The target is a Crp/Fnr family transcriptional regulator from Gammaproteobacteria.

Target sequence: MKLSFIDFLQQQGFSPEQASELNRQSEPIALAPRTIFMRQGDKVEYLYFVSEGLCQASYHTPEGKKFSKEFYWSGDCIVNFQSLLKQQHSPYALETLSASSLVRLPVAQVQLWRQQNHPCYQHLLETQLLYKENKERFMLLHTPQERYQLFSQQFPELTQQLTDYQLAAYIGITPISLSRIKKRLEVNKG

Starting binder sequence: STKEEYEKAKKSYEDYAALVAEQIKKIDDGDDTLFSEGDKDQMLHNLRKKELIYQAAKAEYEREQ

Predicted starting complex, target first:
């Protein structure tokens, strides 16, 4: 189900008139699965809102290895804060994992919100901060098995949508370890 | 169909709401759980997103009736 960008903006505190104007400055885009829509090293030009779909942020090493940073799905707003705050090119790539409907808004609008101390900027920043704090605790305080159990309960749809490779990469274990964990948990329930 | 999307979104929302209620109760009561006080914000954030998806799917289904 596609979520409205206008509705999202109104939930961030914009009036209907302000939300309509911002929506007119935005562009809807439809992307096939496995489409890279921002490359690592690119100049960051847009904020992205996920109206429907599943996207991944990832880091790529010089050796070509890919590491999962974050997943985004319907209702998420993707802001490259590291690039925004440091005036740098993107440290990560963005890719669709499923067919996705996105809305992109020029990043200059996010800079304006930041300069004006607009509540939308604060809400986006706080959401990202809380996510990062939760991910840090998740990685530091839990065993591999506990991380799988927590993730599968917190994100049940993602658990069903992600491959073992993608899920293992996100929770910081190998696919072999994930397979062993799943088997162990199945036996212990029996 | 819009009915199938509505029913799927409703179930997803209701199942997650029950999980959140259960885990918040365990956290508050000191019962055995992997979830901690810090996890409440993430669970409530996820629940809010599911609520929005459910309400959007409901409105679309009702508009077609």
């Amino acid at each position: 189900m596609k979520l409205s960008f206008i509705d999202f903006l109104q939930q961030q505190g914009f009036s209907p008139e302000q939300a309509s104007e911002l929506n007119r400055q935005s562009e809807p885009i439809a992307l096939a699965p496995r489409t890279i829509f921002m490359r690592q090293g690119d100049k960051v030009e847009y904020l992205y809102f996920v109206s429907e779909g599943l996207c991944q942020a990832s880091y790529h090493t010089p050796e070509g290895k890919k590491f999962s940073k974050e997943f985004y799905w319907s209702g998420d707003c993707i802001v490259n804060f590291q690039s925004l705050l440091k005036q740098q090119h993107s440290p990560y790539a963005l890719e669709t994992l499923s067919a996705s409907s996105l809305v992109r808004l020029p990043v200059a609008q996010v800079q304006l919100w930041r300069q004006q101390n607009h509540p939308c900027y604060q809400h986006l920043l706080e959401t990202q901060l809380l996510y990062k704090e939760n991910k840090e605790r998740f990685m530091l305080l839990h065993t591999p098995q506990e991380r799988y159990q927590l993730f599968s309960q917190q994100f049940p749809e993602l658990t069903q949508q992600l491959t073992d490779y993608q899920l293992a990469a996100y929770i910081g274990i190998t696919p072999i370890s994930l397979s062993r964990i799943k088997k162990r948990l199945e036996v212990n329930k029996g | 169909s819009t009915k199938e999307e509505y029913e799927k979104a409703k179930k997803s929302y209701e199942d997650y709401a029950a999980l959140v209620a259960e885990q918040i109760k365990k956290i508050d009561d000191g019962d055995d759980t992997l979830f901690s006080e810090g996890d409440k914000d993430q669970m409530l954030h996820n629940l809010r997103k599911k609520e929005l998806i459910y309400q959007a799917a409901k409105a679309e289904y009702e508009r077609e009736q």

All structures and outcomes here are computed rather than measured, with each mutation's effect inferred from a prediction of the complex.

## Trial 1: Glu60

What does E60A, late in the binder's second helix, do? It ranks about the same as the starting design, which remains the parent sequence. Glutamate and alanine both rest against the target's Met1, suggesting that this contact does not need a charge.

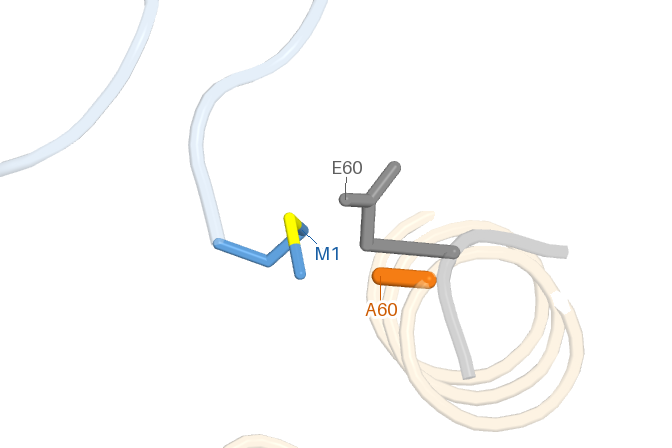
E60A beside target Met1, with the old side chain in gray, the new one in orange and target residues in blue. The close-ups each come from a single predicted structure, whose polar contacts are dashed; the text goes by what most predictions agree on, which may be fewer bonds.

## Trial 2: Lys50

How does K50Y, in the same helix, fare? It ranks far worse and is discarded. Lys50 forms this design's only salt bridge to the target's Glu157, which a neutral tyrosine cannot replace. That loss may be why the variant has no reliably predicted placement.

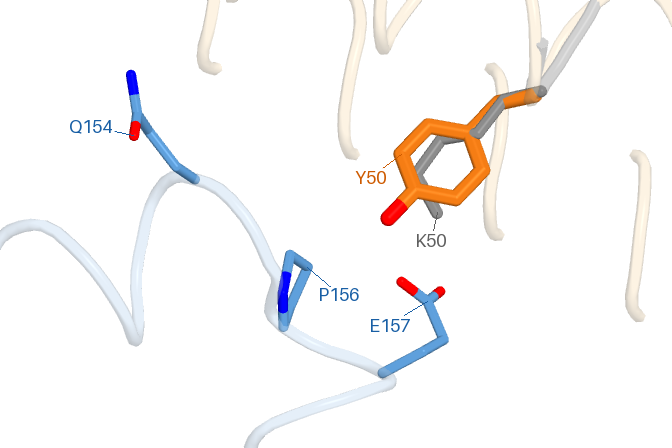
K50Y, overlaid on the parent's pose, near target Gln154, Pro156 and Glu157.

## Trial 3: Leu34

What follows from L34Y, in the loop between the binder's helices? The mutation is computed to be strongly unfavorable and is dropped. Leu34 nestles against the target's Glu146, Gln149 and Leu150, whereas the tyrosine variant cannot be positioned with confidence. A large, hydroxyl-bearing ring may fit this patch poorly.

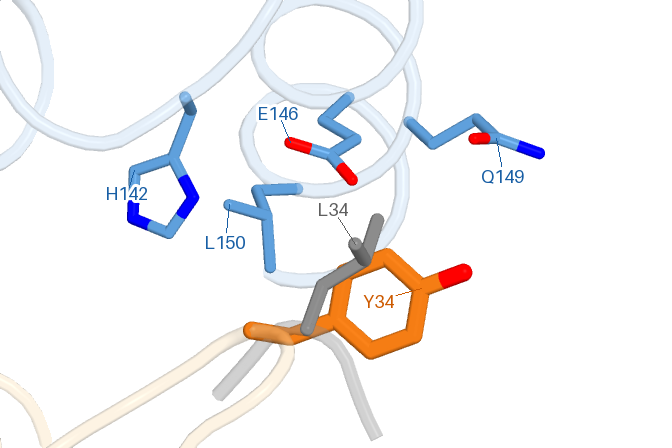
L34Y with target His142, Glu146, Gln149 and Leu150.

## Trial 4: Met43

How does M43F, in the second helix, compare? It gives a better predicted binder and becomes the parent sequence. Methionine only grazes the target's Gln154, while phenylalanine lies against it, plausibly because a flat ring offers a broader surface. The binder's Gln42 and His45 also gain packing with target Tyr131, although its Tyr16 and Leu19 lose packing with target Gln154 and Gln153, respectively.

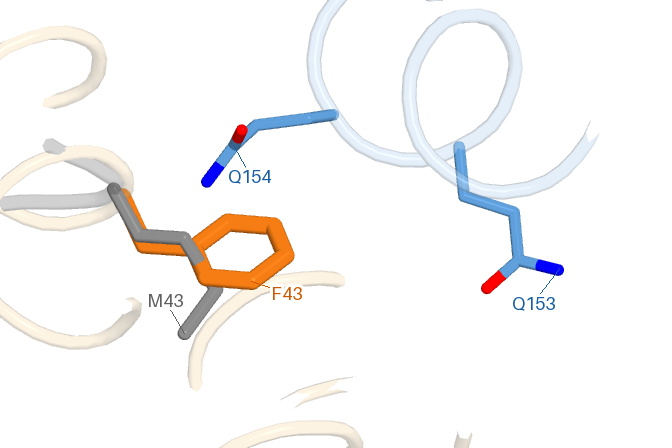
M43F beside target Gln153 and Gln154.

## Trial 5: Ile53

What happens with I53A, further along that helix? The variant ranks far worse, so isoleucine stays. Ile53 sits against the target's Leu3 and Ser74, but alanine touches Met1 instead. The binder also loses packing against target Tyr131 and Asp76, suggesting that isoleucine's nonpolar bulk helps seat the whole helix.

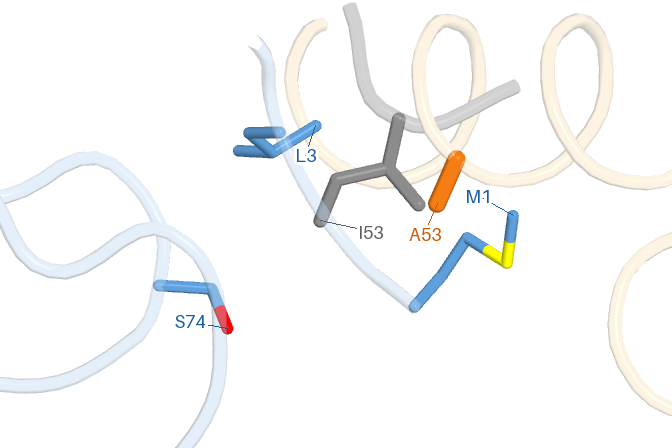
I53A with target Met1, Leu3 and Ser74.

## Trial 6: Leu19 and Lys49

What comes of pairing L19F in the first helix with K49Q in the second? The result is a much poorer predicted binder, with no dependable pose, and neither mutation is kept. The binder's Leu19 only brushes target Gln153 and Pro156, while its Lys49 lies along target Trp73 and forms a salt bridge with Asp76. Losing that charge is a plausible cause, but the new ring at position 19 could also contribute.

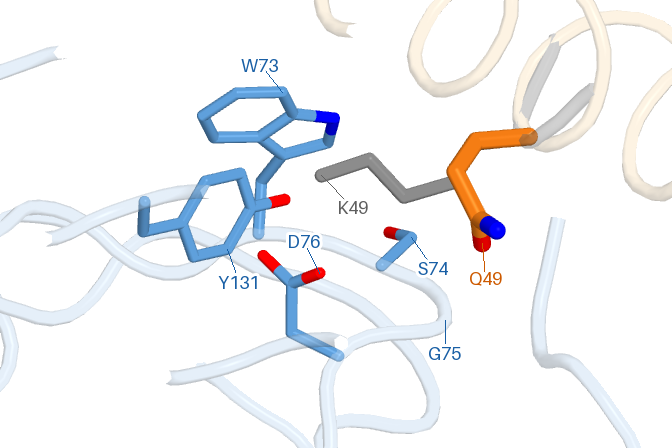
K49Q, overlaid on the parent's pose, near target Trp73, Ser74, Gly75, Asp76 and Tyr131.

## Trial 7: Ser12 and His45

What is the effect of S12R in the first helix together with H45Y in the second? The pair is computed to be favorable, and both enter the parent sequence. Serine's hydrogen bond to the target's Glu157 gives way to packing and a salt bridge from the longer, positive arginine. His45 packs against and hydrogen-bonds to target Tyr131, whereas tyrosine reaches Asp76 with a hydrogen bond and leans on Thr127. Both changes suit acidic partners, but their contributions cannot be separated.

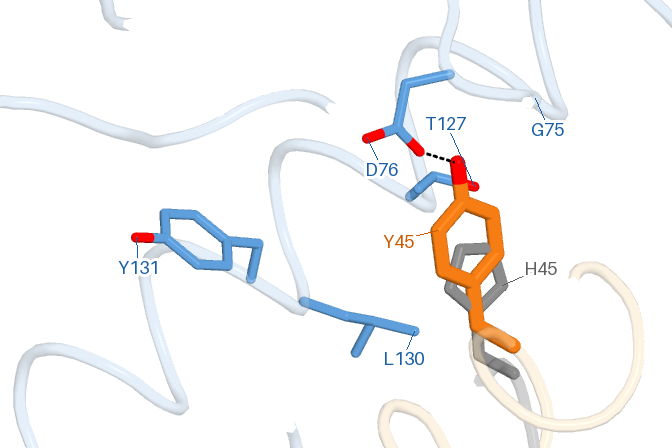
H45Y with target Gly75, Asp76, Thr127, Leu130 and Tyr131.

## Trial 8: Tyr54

Where does Y54E, in the second helix, lead? It ranks far worse, with no trustworthy placement on the target, and is set aside. Tyr54 makes no consistent target contact, so the contacts do not explain this. The ring might support the binder's own fold.

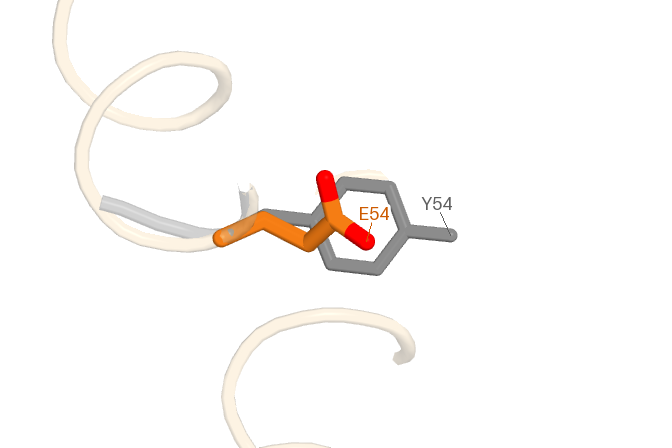
Y54E, overlaid on the parent's pose, with no target residue close enough to draw.

## Trial 9: Leu34

How does the loop take L34F? This variant is a poorer predicted binder, and leucine is retained. Phenylalanine keeps leucine's contacts with the target's Glu146, Gln149 and Leu150 and even adds His142. Together with the tyrosine result, this suggests that an aromatic shape suits the patch less well, despite touching more of it.

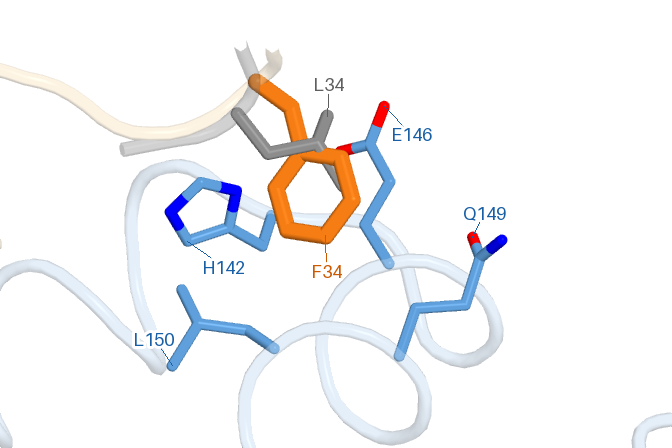
L34F with target His142, Glu146, Gln149 and Leu150.

## Trial 10: Lys50

What does K50Y do in the current parent sequence? It ranks better and is carried forward. Lysine's salt bridge to the target's Glu157 is exchanged for tyrosine packing against Trp73, and the backbone of binder Asp39 gains a hydrogen bond to target Gln154.

Why the contrast with trial 2? The binder's Arg12 now pairs with Glu157, which may free position 50 for an aromatic contact. However, Phe43 and Tyr45 have also arrived since then, so that explanation remains an inference.

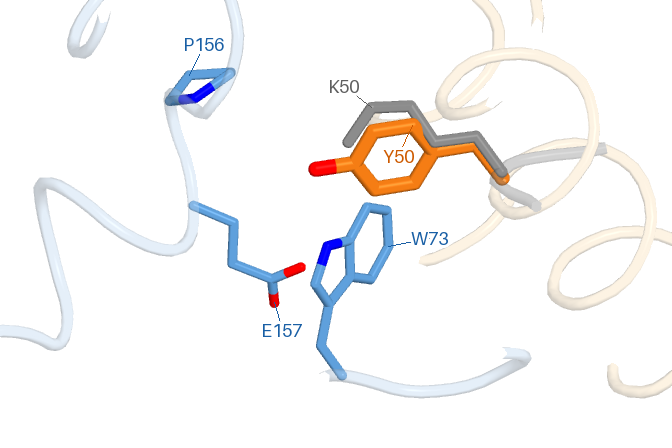
K50Y with target Trp73, Pro156 and Glu157.

## Trial 11: Ile24 and Glu60

How do I24V, in the first helix, and E60A fare together? They are computed to be roughly neutral, and neither is adopted. Neither isoleucine nor valine at position 24 holds a target contact, and alanine again preserves glutamate's contact with the target's Met1.

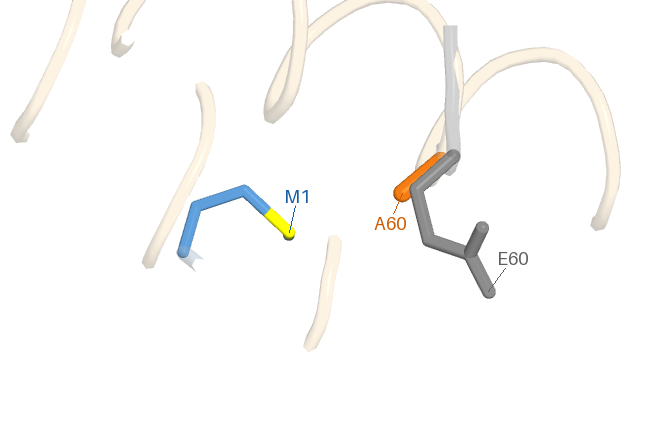
E60A beside target Met1.

## Trial 12: Arg12 and Tyr45

What results from combining R12I and Y45R? The combination ranks worse, leaving the parent sequence unchanged. Isoleucine gives up arginine's salt bridge to the target's Glu157 and touches Met1 instead. Arginine at position 45 still meets target Thr127, but loses tyrosine's hydrogen bond to Asp76 and forms no salt bridge there despite its charge. Either loss could matter, and new hydrogen bonds to target Asn134 and Ser74 apparently do not compensate.

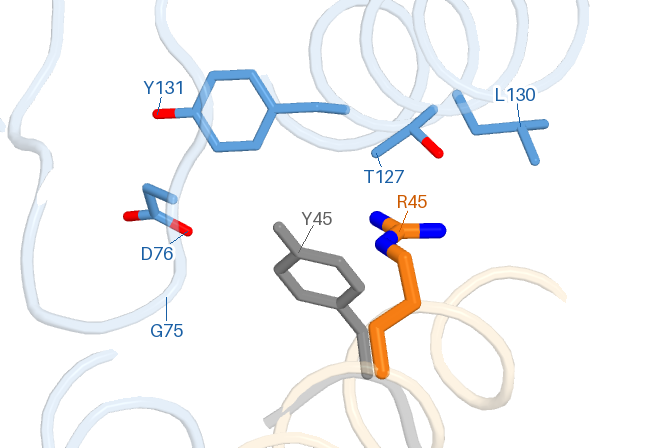
Y45R with target Gly75, Asp76, Thr127, Leu130 and Tyr131.

## Trial 13: Phe43

What about F43V? It is computed to be highly unfavorable and is not kept. Phenylalanine lies against the target's Gln154, while the valine variant yields no convincing pose. Valine is probably too short to provide that packing, and its branching near the backbone is less suited to a helix.

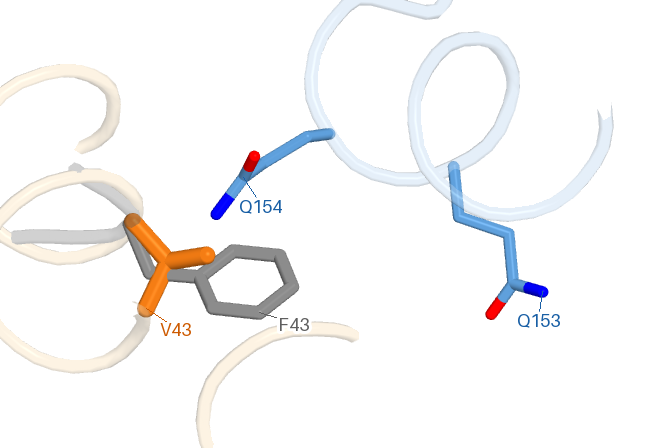
F43V, overlaid on the parent's pose, near target Gln153 and Gln154.

## Trial 14: Leu19 and Leu34

How does the binder respond to L19I with L34I? It ranks about level with the parent sequence, which stands. Position 19 still only skims the target's Gln153, and Ile34 keeps leucine's contacts with target Glu146, Gln149 and Leu150, as might be expected from similar size and chemistry. A new hydrogen bond from binder Gln23 to target Gln153 brings no evident gain.

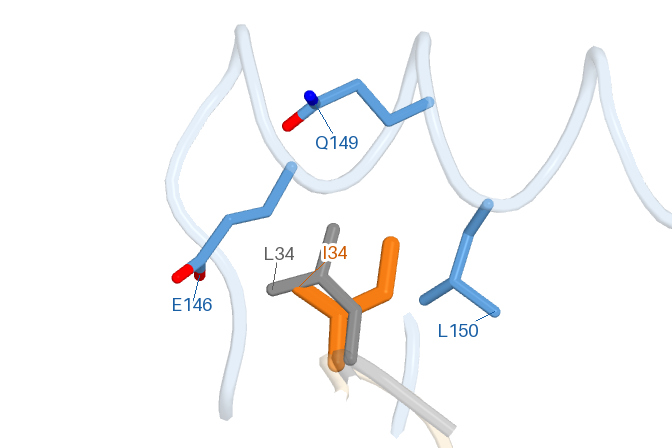
L34I with target Glu146, Gln149 and Leu150.

## Trial 15: Ile24

What does I24V do alone? The ranking is essentially unchanged, and the mutation is left out. Neither side chain makes steady contact with the target, so trimming one methyl group probably matters little to the interface.

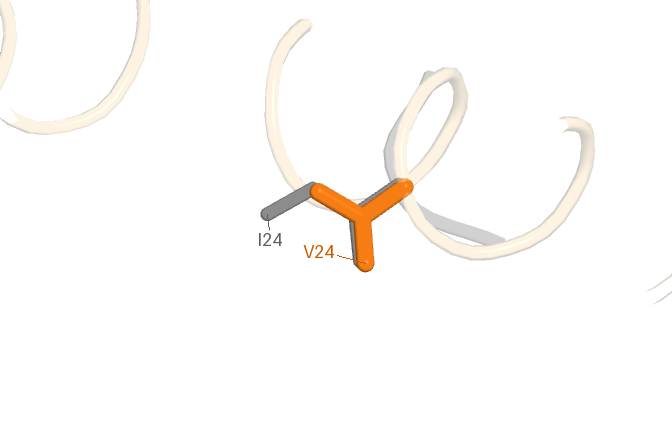
I24V, with no target residue close enough to draw.

## What the target wants

The best design comes from trial 10 and carries S12R, M43F, H45Y and K50Y. It ranks far better than the start, with a confidently predicted interface.

Final binder sequence: STKEEYEKAKKRYEDYAALVAEQIKKIDDGDDTLFSEGDKDQFLYNLRKYELIYQAAKAEYEREQ

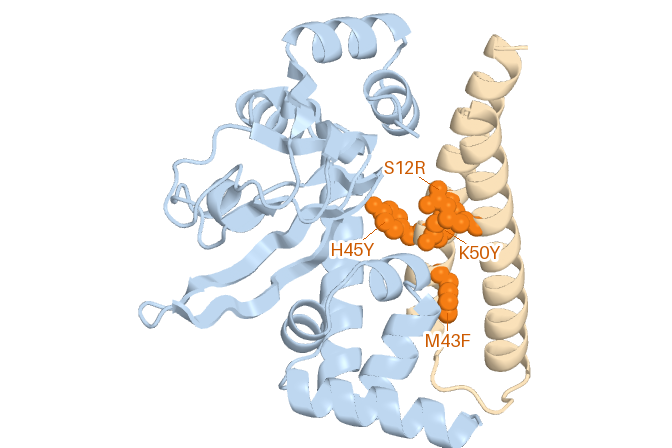
The final complex, with the target in pale blue, the binder in pale orange and side chains that differ from the start as orange spheres.

The predictions favor positive partners for two target acids: binder Arg12 for Glu157 and binder Lys49 for Asp76, which also hydrogen-bonds to binder Tyr45. These three positions were changed only in paired mutations, so their individual value is uncertain. Aromatic rings are favored at binder position 43, against target Gln154, and at position 50, against target Trp73, though the latter succeeds only in a design where Arg12 covers Glu157.

Medium-sized aliphatic side chains suit binder position 34, beside target Leu150, and position 53, beside target Leu3. The binder's Tyr16, Phe35, Gln42 and Asn46 add contacts around target Gln154 and Phe155 but are untested, while positions 24 and 60 tolerate the smaller residues tried. The predictions argue against rings at 34, small side chains at 43 or 53, glutamate at 54, and leaving the target's Glu157 without a positive partner.